User: The target is a Fic family protein from Bacteroidales, possibly a single domain of it: MLIQKMEDSYMTMRDMADVCDIKDLKYFRESYIIPPLEDELIERLYSNQPKHPKQKYRLTEAAKEWLTGKN

The starting nanobody, numbered sequentially along the chain, is: QVQLVESGGGSVQAGGSLRLSCAASGQTSRIIAMGWFRQAPGKEREGVAALFSGGPLIYYADSVKGRFTVSLDNAKNTVYLQMNSLKPEDTALYYCAAGLRERDSKSRPIPIFYWGQGTQVTVSA

Here is the predicted structure of the unmutated complex.
Amino acid sequence: MLIQKMEDSYMTMRDMADVCDIKDLKYFRESYIIPPLEDELIERLYSNQPKHPKQKYRLTEAAKEWLTGKN
Amino acid sequence: QVQLVESGGGSVQAGGSLRLSCAASGQTSRIIAMGWFRQAPGKEREGVAALFSGGPLIYYADSVKGRFTVSLDNAKNTVYLQMNSLKPEDTALYYCAAGLRERDSKSRPIPIFYWGQGTQVTVSA
């Protein structure tokens, strides 16, 4: 499960796409990465280098907290 | 302000299906997550399924994976939960929830929950 893996660790975009069984990385970035980055539901490992060649992503604390439903 | 209205709950025998709907109205452009939570008697509320940023990044609880499907109709601001292969342990009050991004003094997103009133799902053996 992609989101569960992203709660505990950073993942590369390729690893995330593999979990989702999606081969088209341009589609994956535009659909799975960019919108939740803009909404701050996921975050980059290398935040000041958006195009870092080893970039990774994880859920933000806000996203994890929302998923708990305890508010 | 966002208002959420659930519908589609009911009683069904184990193995059956139900489809829940949740229509959002109000300041819906600020919604960054929508999903479903449930609470069975004597238990804490738990997340069931959620869409981030209008999909397709989607969360499912392990207990419903492969049986439940969440989807969104952006034109109607309505999120759905298709529940298949229902089991008695799925019996609960199901809540639609929306997450909105708010600012704090440090410009960090703070999850703000808007909740529906809930719709009862009862699955008999």

Expert: All structures and binding effects here are model predictions, with no experiment behind them.

User: The first variant has I to A at position 32 in CDR1 and P to Q at position 109 in CDR3. I32 packs against target D39 and L41, while P109 grazes E40 and A62.

Expert: The pair is predicted to be damaging. A32 keeps D39 but loses L41, and Q109 only brushes E40. Alanine may be too short, though either mutation could be responsible. The starting design remains the template.

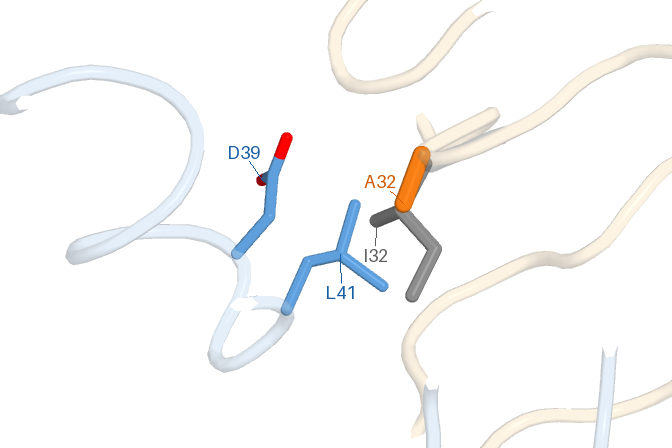
I to A at position 32 near target D39 and L41, with the old side chain gray, the new one orange and target residues blue. These views use one predicted model apiece and draw its polar contacts as dashes; the text follows the consensus of the predictions, so the two can differ.

User: What about Y to F at position 59 in CDR2, which touches target I3, Q4 and L67?

Expert: This is predicted to be damaging. F59 retains I3 and L67 but loses Q4, suggesting that the hydroxyl helps engage that polar neighbor.

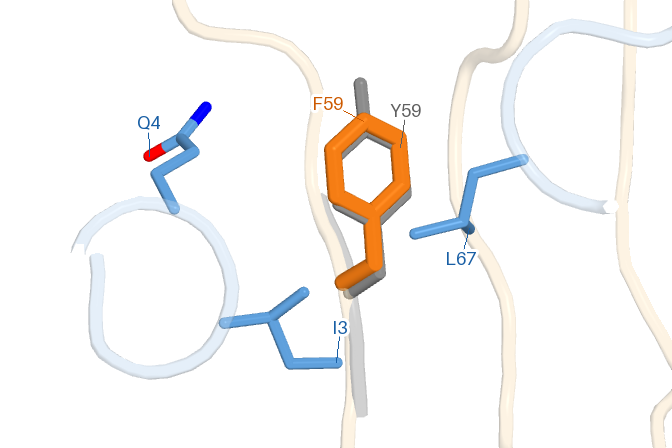
Y to F at position 59, with target I3, Q4 and L67.

User: And I to Y at position 32, against target D39 and L41?

Expert: Severe damage is predicted, and no reliable binding arrangement emerges. The ring may be too bulky here.

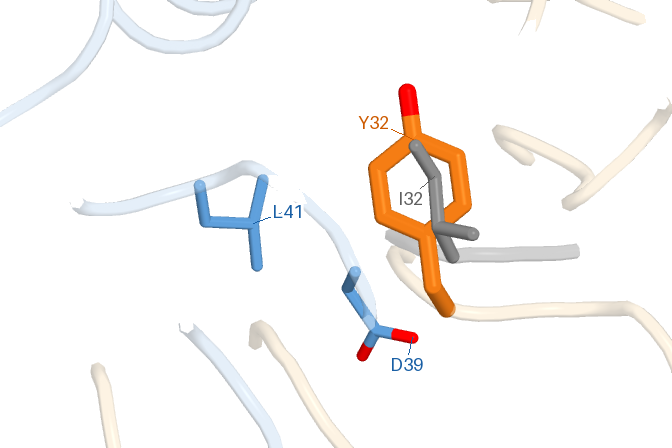
I to Y at position 32, with target D39 and L41.

User: Next come Y to L at position 59 and F to Y at position 113 in CDR3. Y59 meets target I3, Q4 and L67; F113 meets W66, G69 and N71.

Expert: Together they are predicted to be damaging. The binder shifts, L59 trades target Q4 for E7 and K64, and Y113 has no consistent partner. Either change could have unsettled the fit.

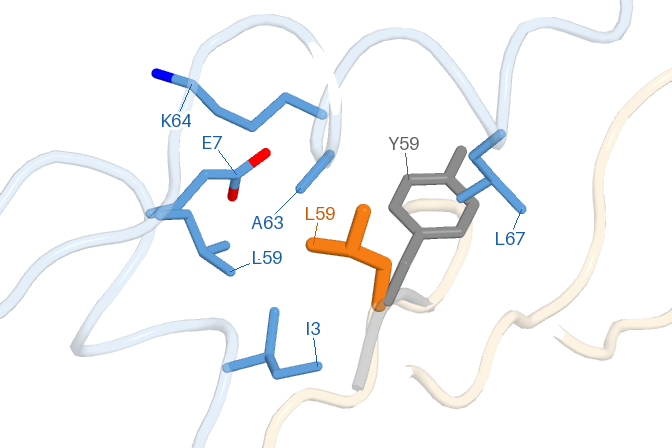
Y to L at position 59, with the old binder overlaid on the new pose, near target I3, E7, K64 and L67.

User: Binder F52 in CDR2 nestles among target I3, L41, A63, W66 and L67. What does F to Y at position 52 do?

Expert: It is predicted to be damaging. Y52 loses A63 and W66, probably because a hydroxyl is poorly accommodated in this hydrophobic patch.

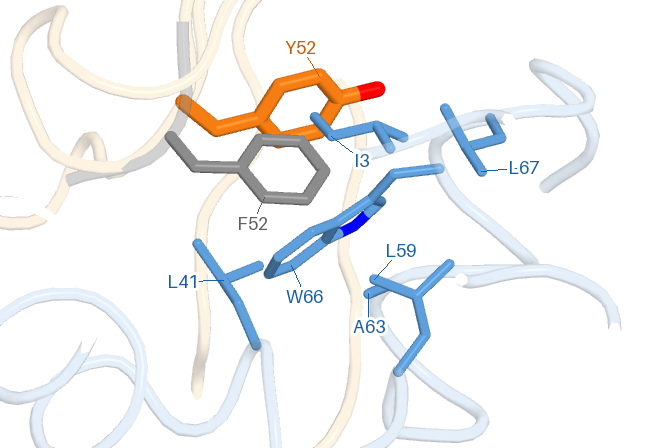
F to Y at position 52, among target I3, L41, A63, W66 and L67.

User: How about L to I at position 57 in CDR2, which lies against target L2, I3 and P36?

Expert: The swap is predicted to be severely damaging, leaving the binder without a dependable placement. Isoleucine branches nearer the backbone, so shape may matter as much as hydrophobicity.

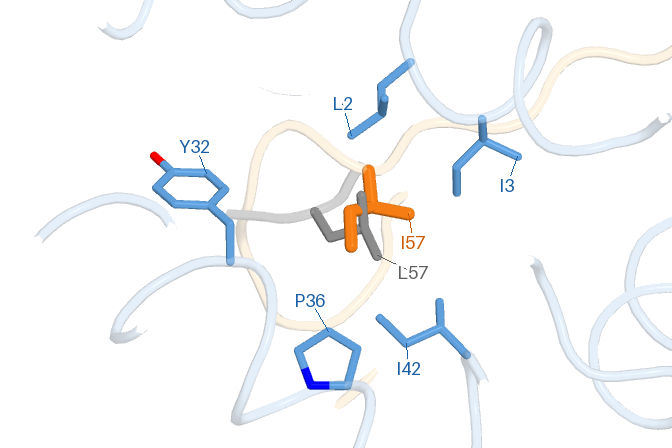
L to I at position 57, with target L2, I3 and P36.

User: Consider P to V at position 111 in CDR3, where proline touches target A62, E65 and W66.

Expert: This is predicted to be advantageous and becomes the template. V111 keeps A62 and W66 without E65, while binder R101 gains a hydrogen bond to the target's E38 backbone. Removing proline may let the loop settle better while preserving nonpolar packing.

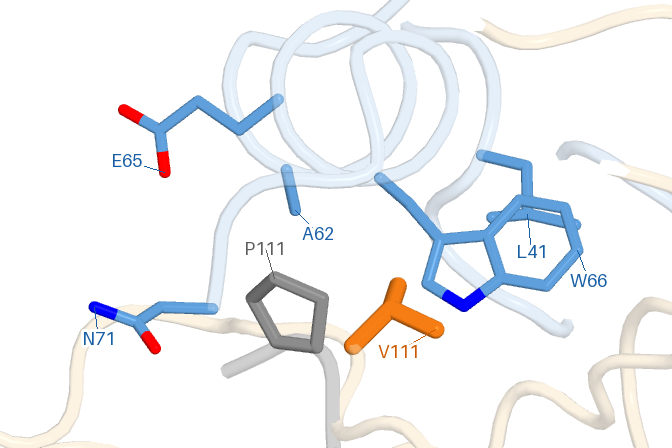
P to V at position 111, with target A62, E65 and W66.

User: Now take L to Y at position 57 with V to L at position 111. L57 contacts target L2, I3, Y32 and P36; V111 contacts A62 and W66.

Expert: The combination is predicted to be highly damaging. Y57 reaches target M6, M16 and I42 and hydrogen-bonds to the Y32 backbone, while L111 trades A62 for L41. However, binder S53 loses its packing on target P35 and P36, so the added bulk may displace CDR2.

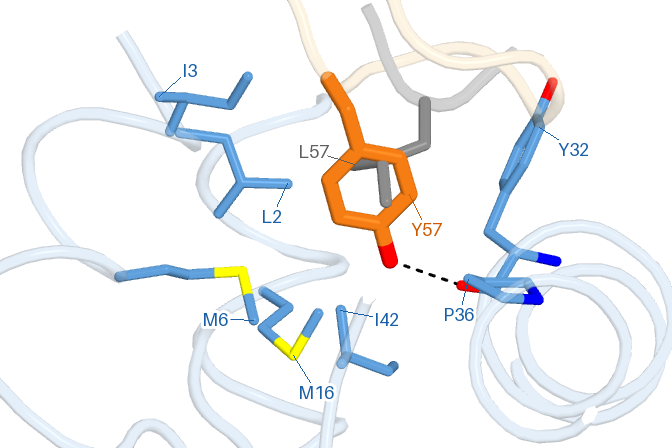
L to Y at position 57, with target M6, M16, Y32, P36 and I42.

User: What follows from A to M at position 33 in CDR1, where alanine touches target W66?

Expert: The mutation is predicted to be advantageous and joins the template. M33 spans target L41 and W66, and binder A97 now meets W66 too. The longer, flexible side chain probably fills hydrophobic space, outweighing some lost CDR2 packing.

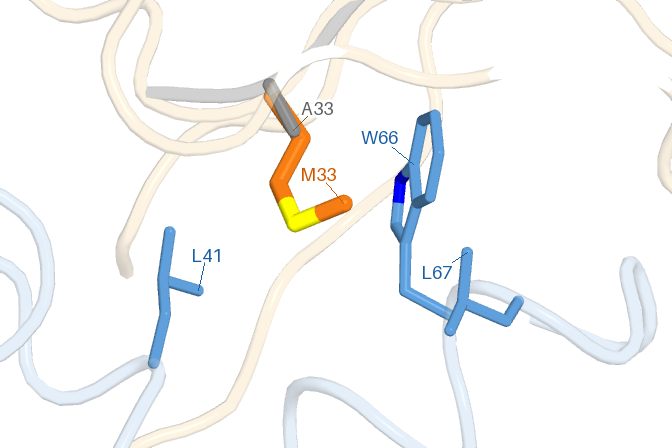
A to M at position 33, with target L41, W66 and L67.

User: Another variant pairs I to P at position 32 with F to M at position 113. I32 rests on target D39 and L41, and F113 on W66, G69 and N71.

Expert: Here the predicted effect is damaging. P32 loses L41 and M113 loses G69, despite a new salt bridge from binder R30 to target D39. Reduced packing at either site could explain it.

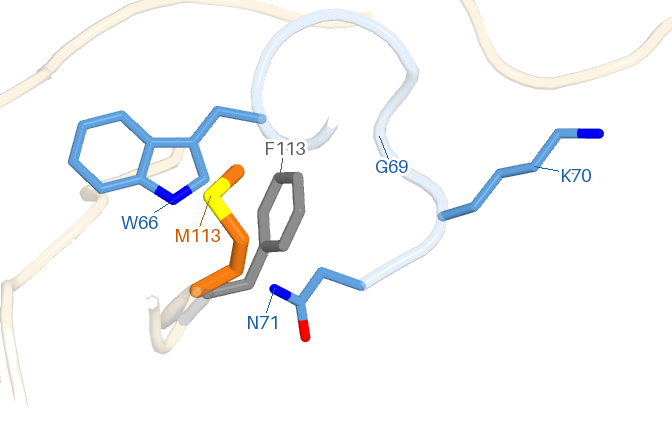
F to M at position 113, with target W66, G69 and N71.

User: With those same original contacts, what about I to T at position 32 plus F to W at position 113?

Expert: They are predicted to be severely damaging, and no trustworthy complex results. Threonine's polarity or tryptophan's size could be the cause.

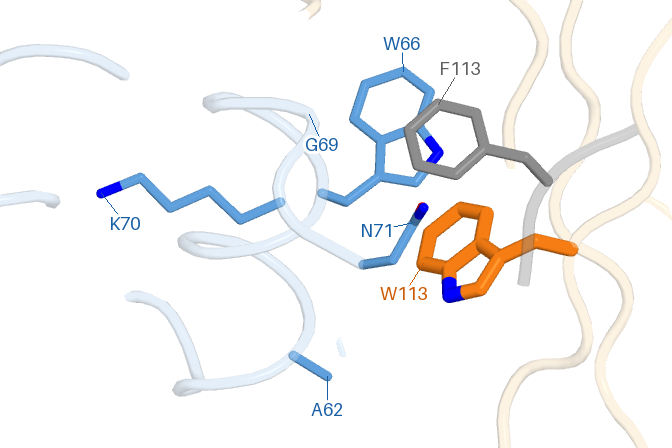
F to W at position 113, with target W66, G69 and N71.

User: Binder P109 sits against target E40. How does P to E at position 109 fare?

Expert: It is predicted to be very damaging. E109 puts a negative charge beside E40, and binder V111 loses target W66 while F113 loses G69. Repulsion probably disturbs CDR3.

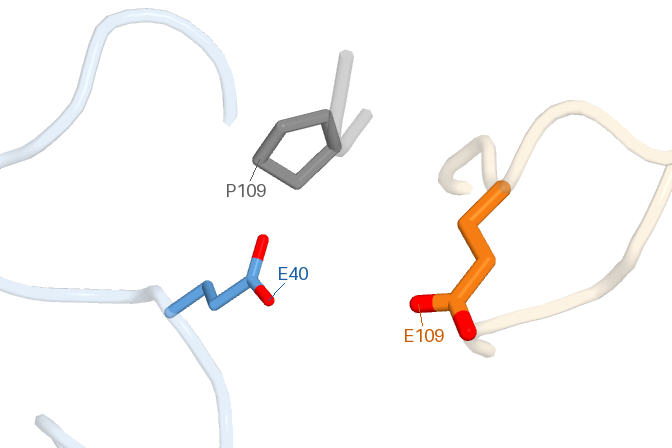
P to E at position 109, with the old binder overlaid on the new pose, near target E40.

User: Next are I to T at position 58 in CDR2 and R to K at position 101 in CDR3. I58 grazes target I3, while R101 packs on E40 and forms a salt bridge with it.

Expert: This variant is predicted to be advantageous, so both mutations enter the template. T58 still only brushes I3, and K101 keeps the salt bridge. The contacts neither explain the gain nor show which mutation provides it.

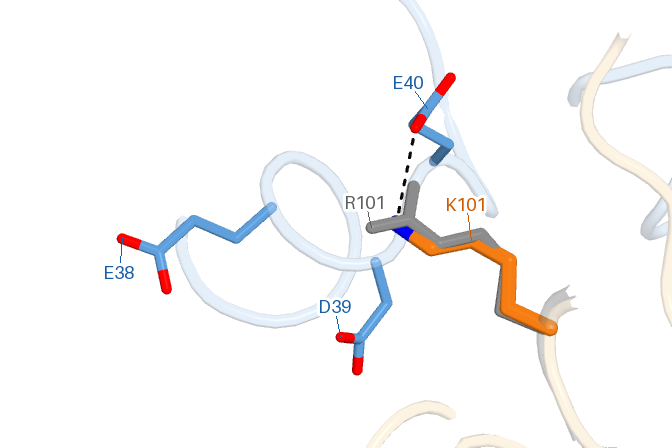
R to K at position 101, with target E38, D39 and E40.

User: What about Y to K at position 59, replacing the ring against target I3, Q4 and L67?

Expert: The prediction is that it is strongly damaging. K59 forms a salt bridge with target E7 but loses Q4, as phenylalanine and leucine do. The charge pair apparently cannot replace tyrosine's fit.

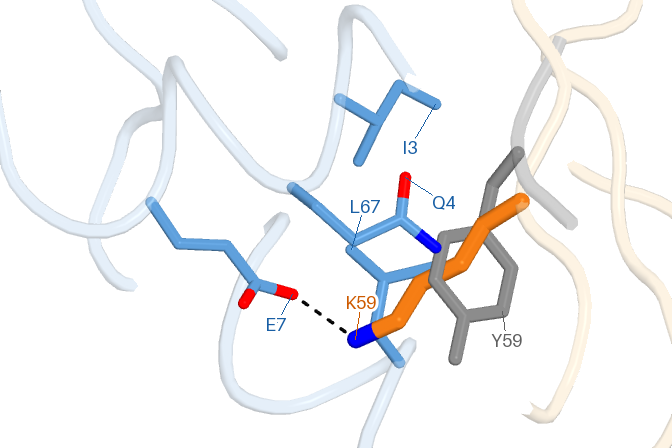
Y to K at position 59, with target I3, Q4, E7 and L67.

User: And A to V at position 97 in CDR3, which rests on target W66?

Expert: That is predicted to be severely damaging. Though larger, V97 hardly reaches W66, and binder M33 and F37 lose target L67. Valine may crowd its neighbors out of position.

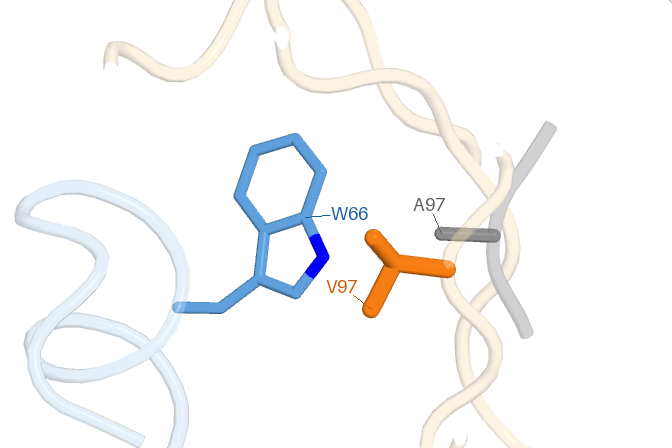
A to V at position 97, with target W66.

User: Binder K101 has its salt bridge to target E40. What happens with K to Y at position 101?

Expert: Heavy damage is predicted. Y101 lies against E40 but cannot form the salt bridge, suggesting that positive charge is what counts here.

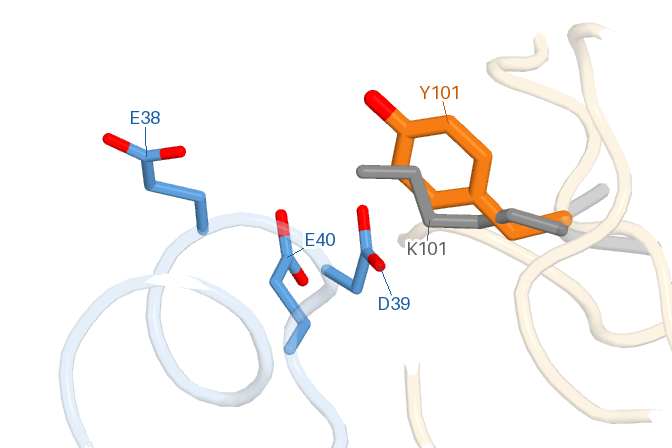
K to Y at position 101, with target E38, D39 and E40.

User: What of V to L at position 111 alone, where valine contacts target A62 and W66?

Expert: It is predicted to be tolerated, with essentially no change, and the template keeps valine. L111 retains both partners and adds target L41. This points to Y57 as the likelier problem in the earlier pair, although the template has since changed.

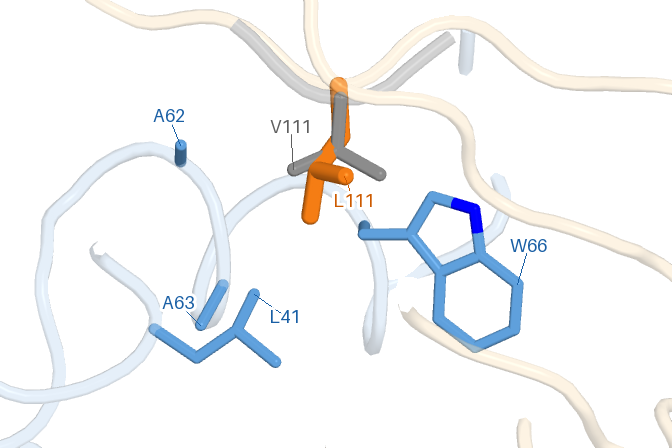
V to L at position 111, with target L41, A62 and W66.

User: Which design is best overall, and what does this target want?

Expert: The best carries A to M at position 33, I to T at position 58, R to K at position 101 and P to V at position 111. It is predicted to be highly advantageous relative to the start, with a confidently modelled interface: QVQLVESGGGSVQAGGSLRLSCAASGQTSRIIMMGWFRQAPGKEREGVAALFSGGPLTYYADSVKGRFTVSLDNAKNTVYLQMNSLKPEDTALYYCAAGLKERDSKSRPIVIFYWGQGTQVTVSA

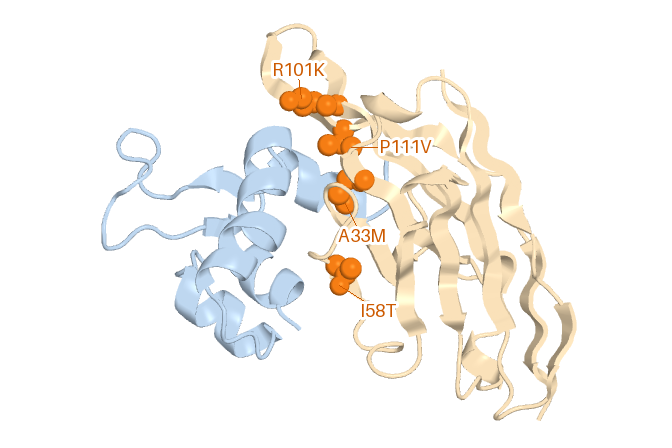
The final complex, with the target pale blue, the binder pale orange and the mutated side chains as orange spheres.

The predictions favor closely fitted nonpolar side chains around target L41, W66 and L67: methionine at binder position 33, phenylalanine at 52, a small alanine at 97, and valine or leucine at 111. They also support keeping I32 and F113, although most replacements there come in pairs.

Against the target's N-terminal helix, they favor binder L57 and Y59, with tyrosine reaching target Q4. Along the acidic stretch, binder S53 hydrogen-bonds to target D39, and a positive residue at binder position 101 pairs with E40.

The changes predicted to be worth avoiding are negative charge at 109, a hydroxyl on the ring at 52, bulk at 32 or 97, reshaping L57, and giving up Y59 or the charge at 101.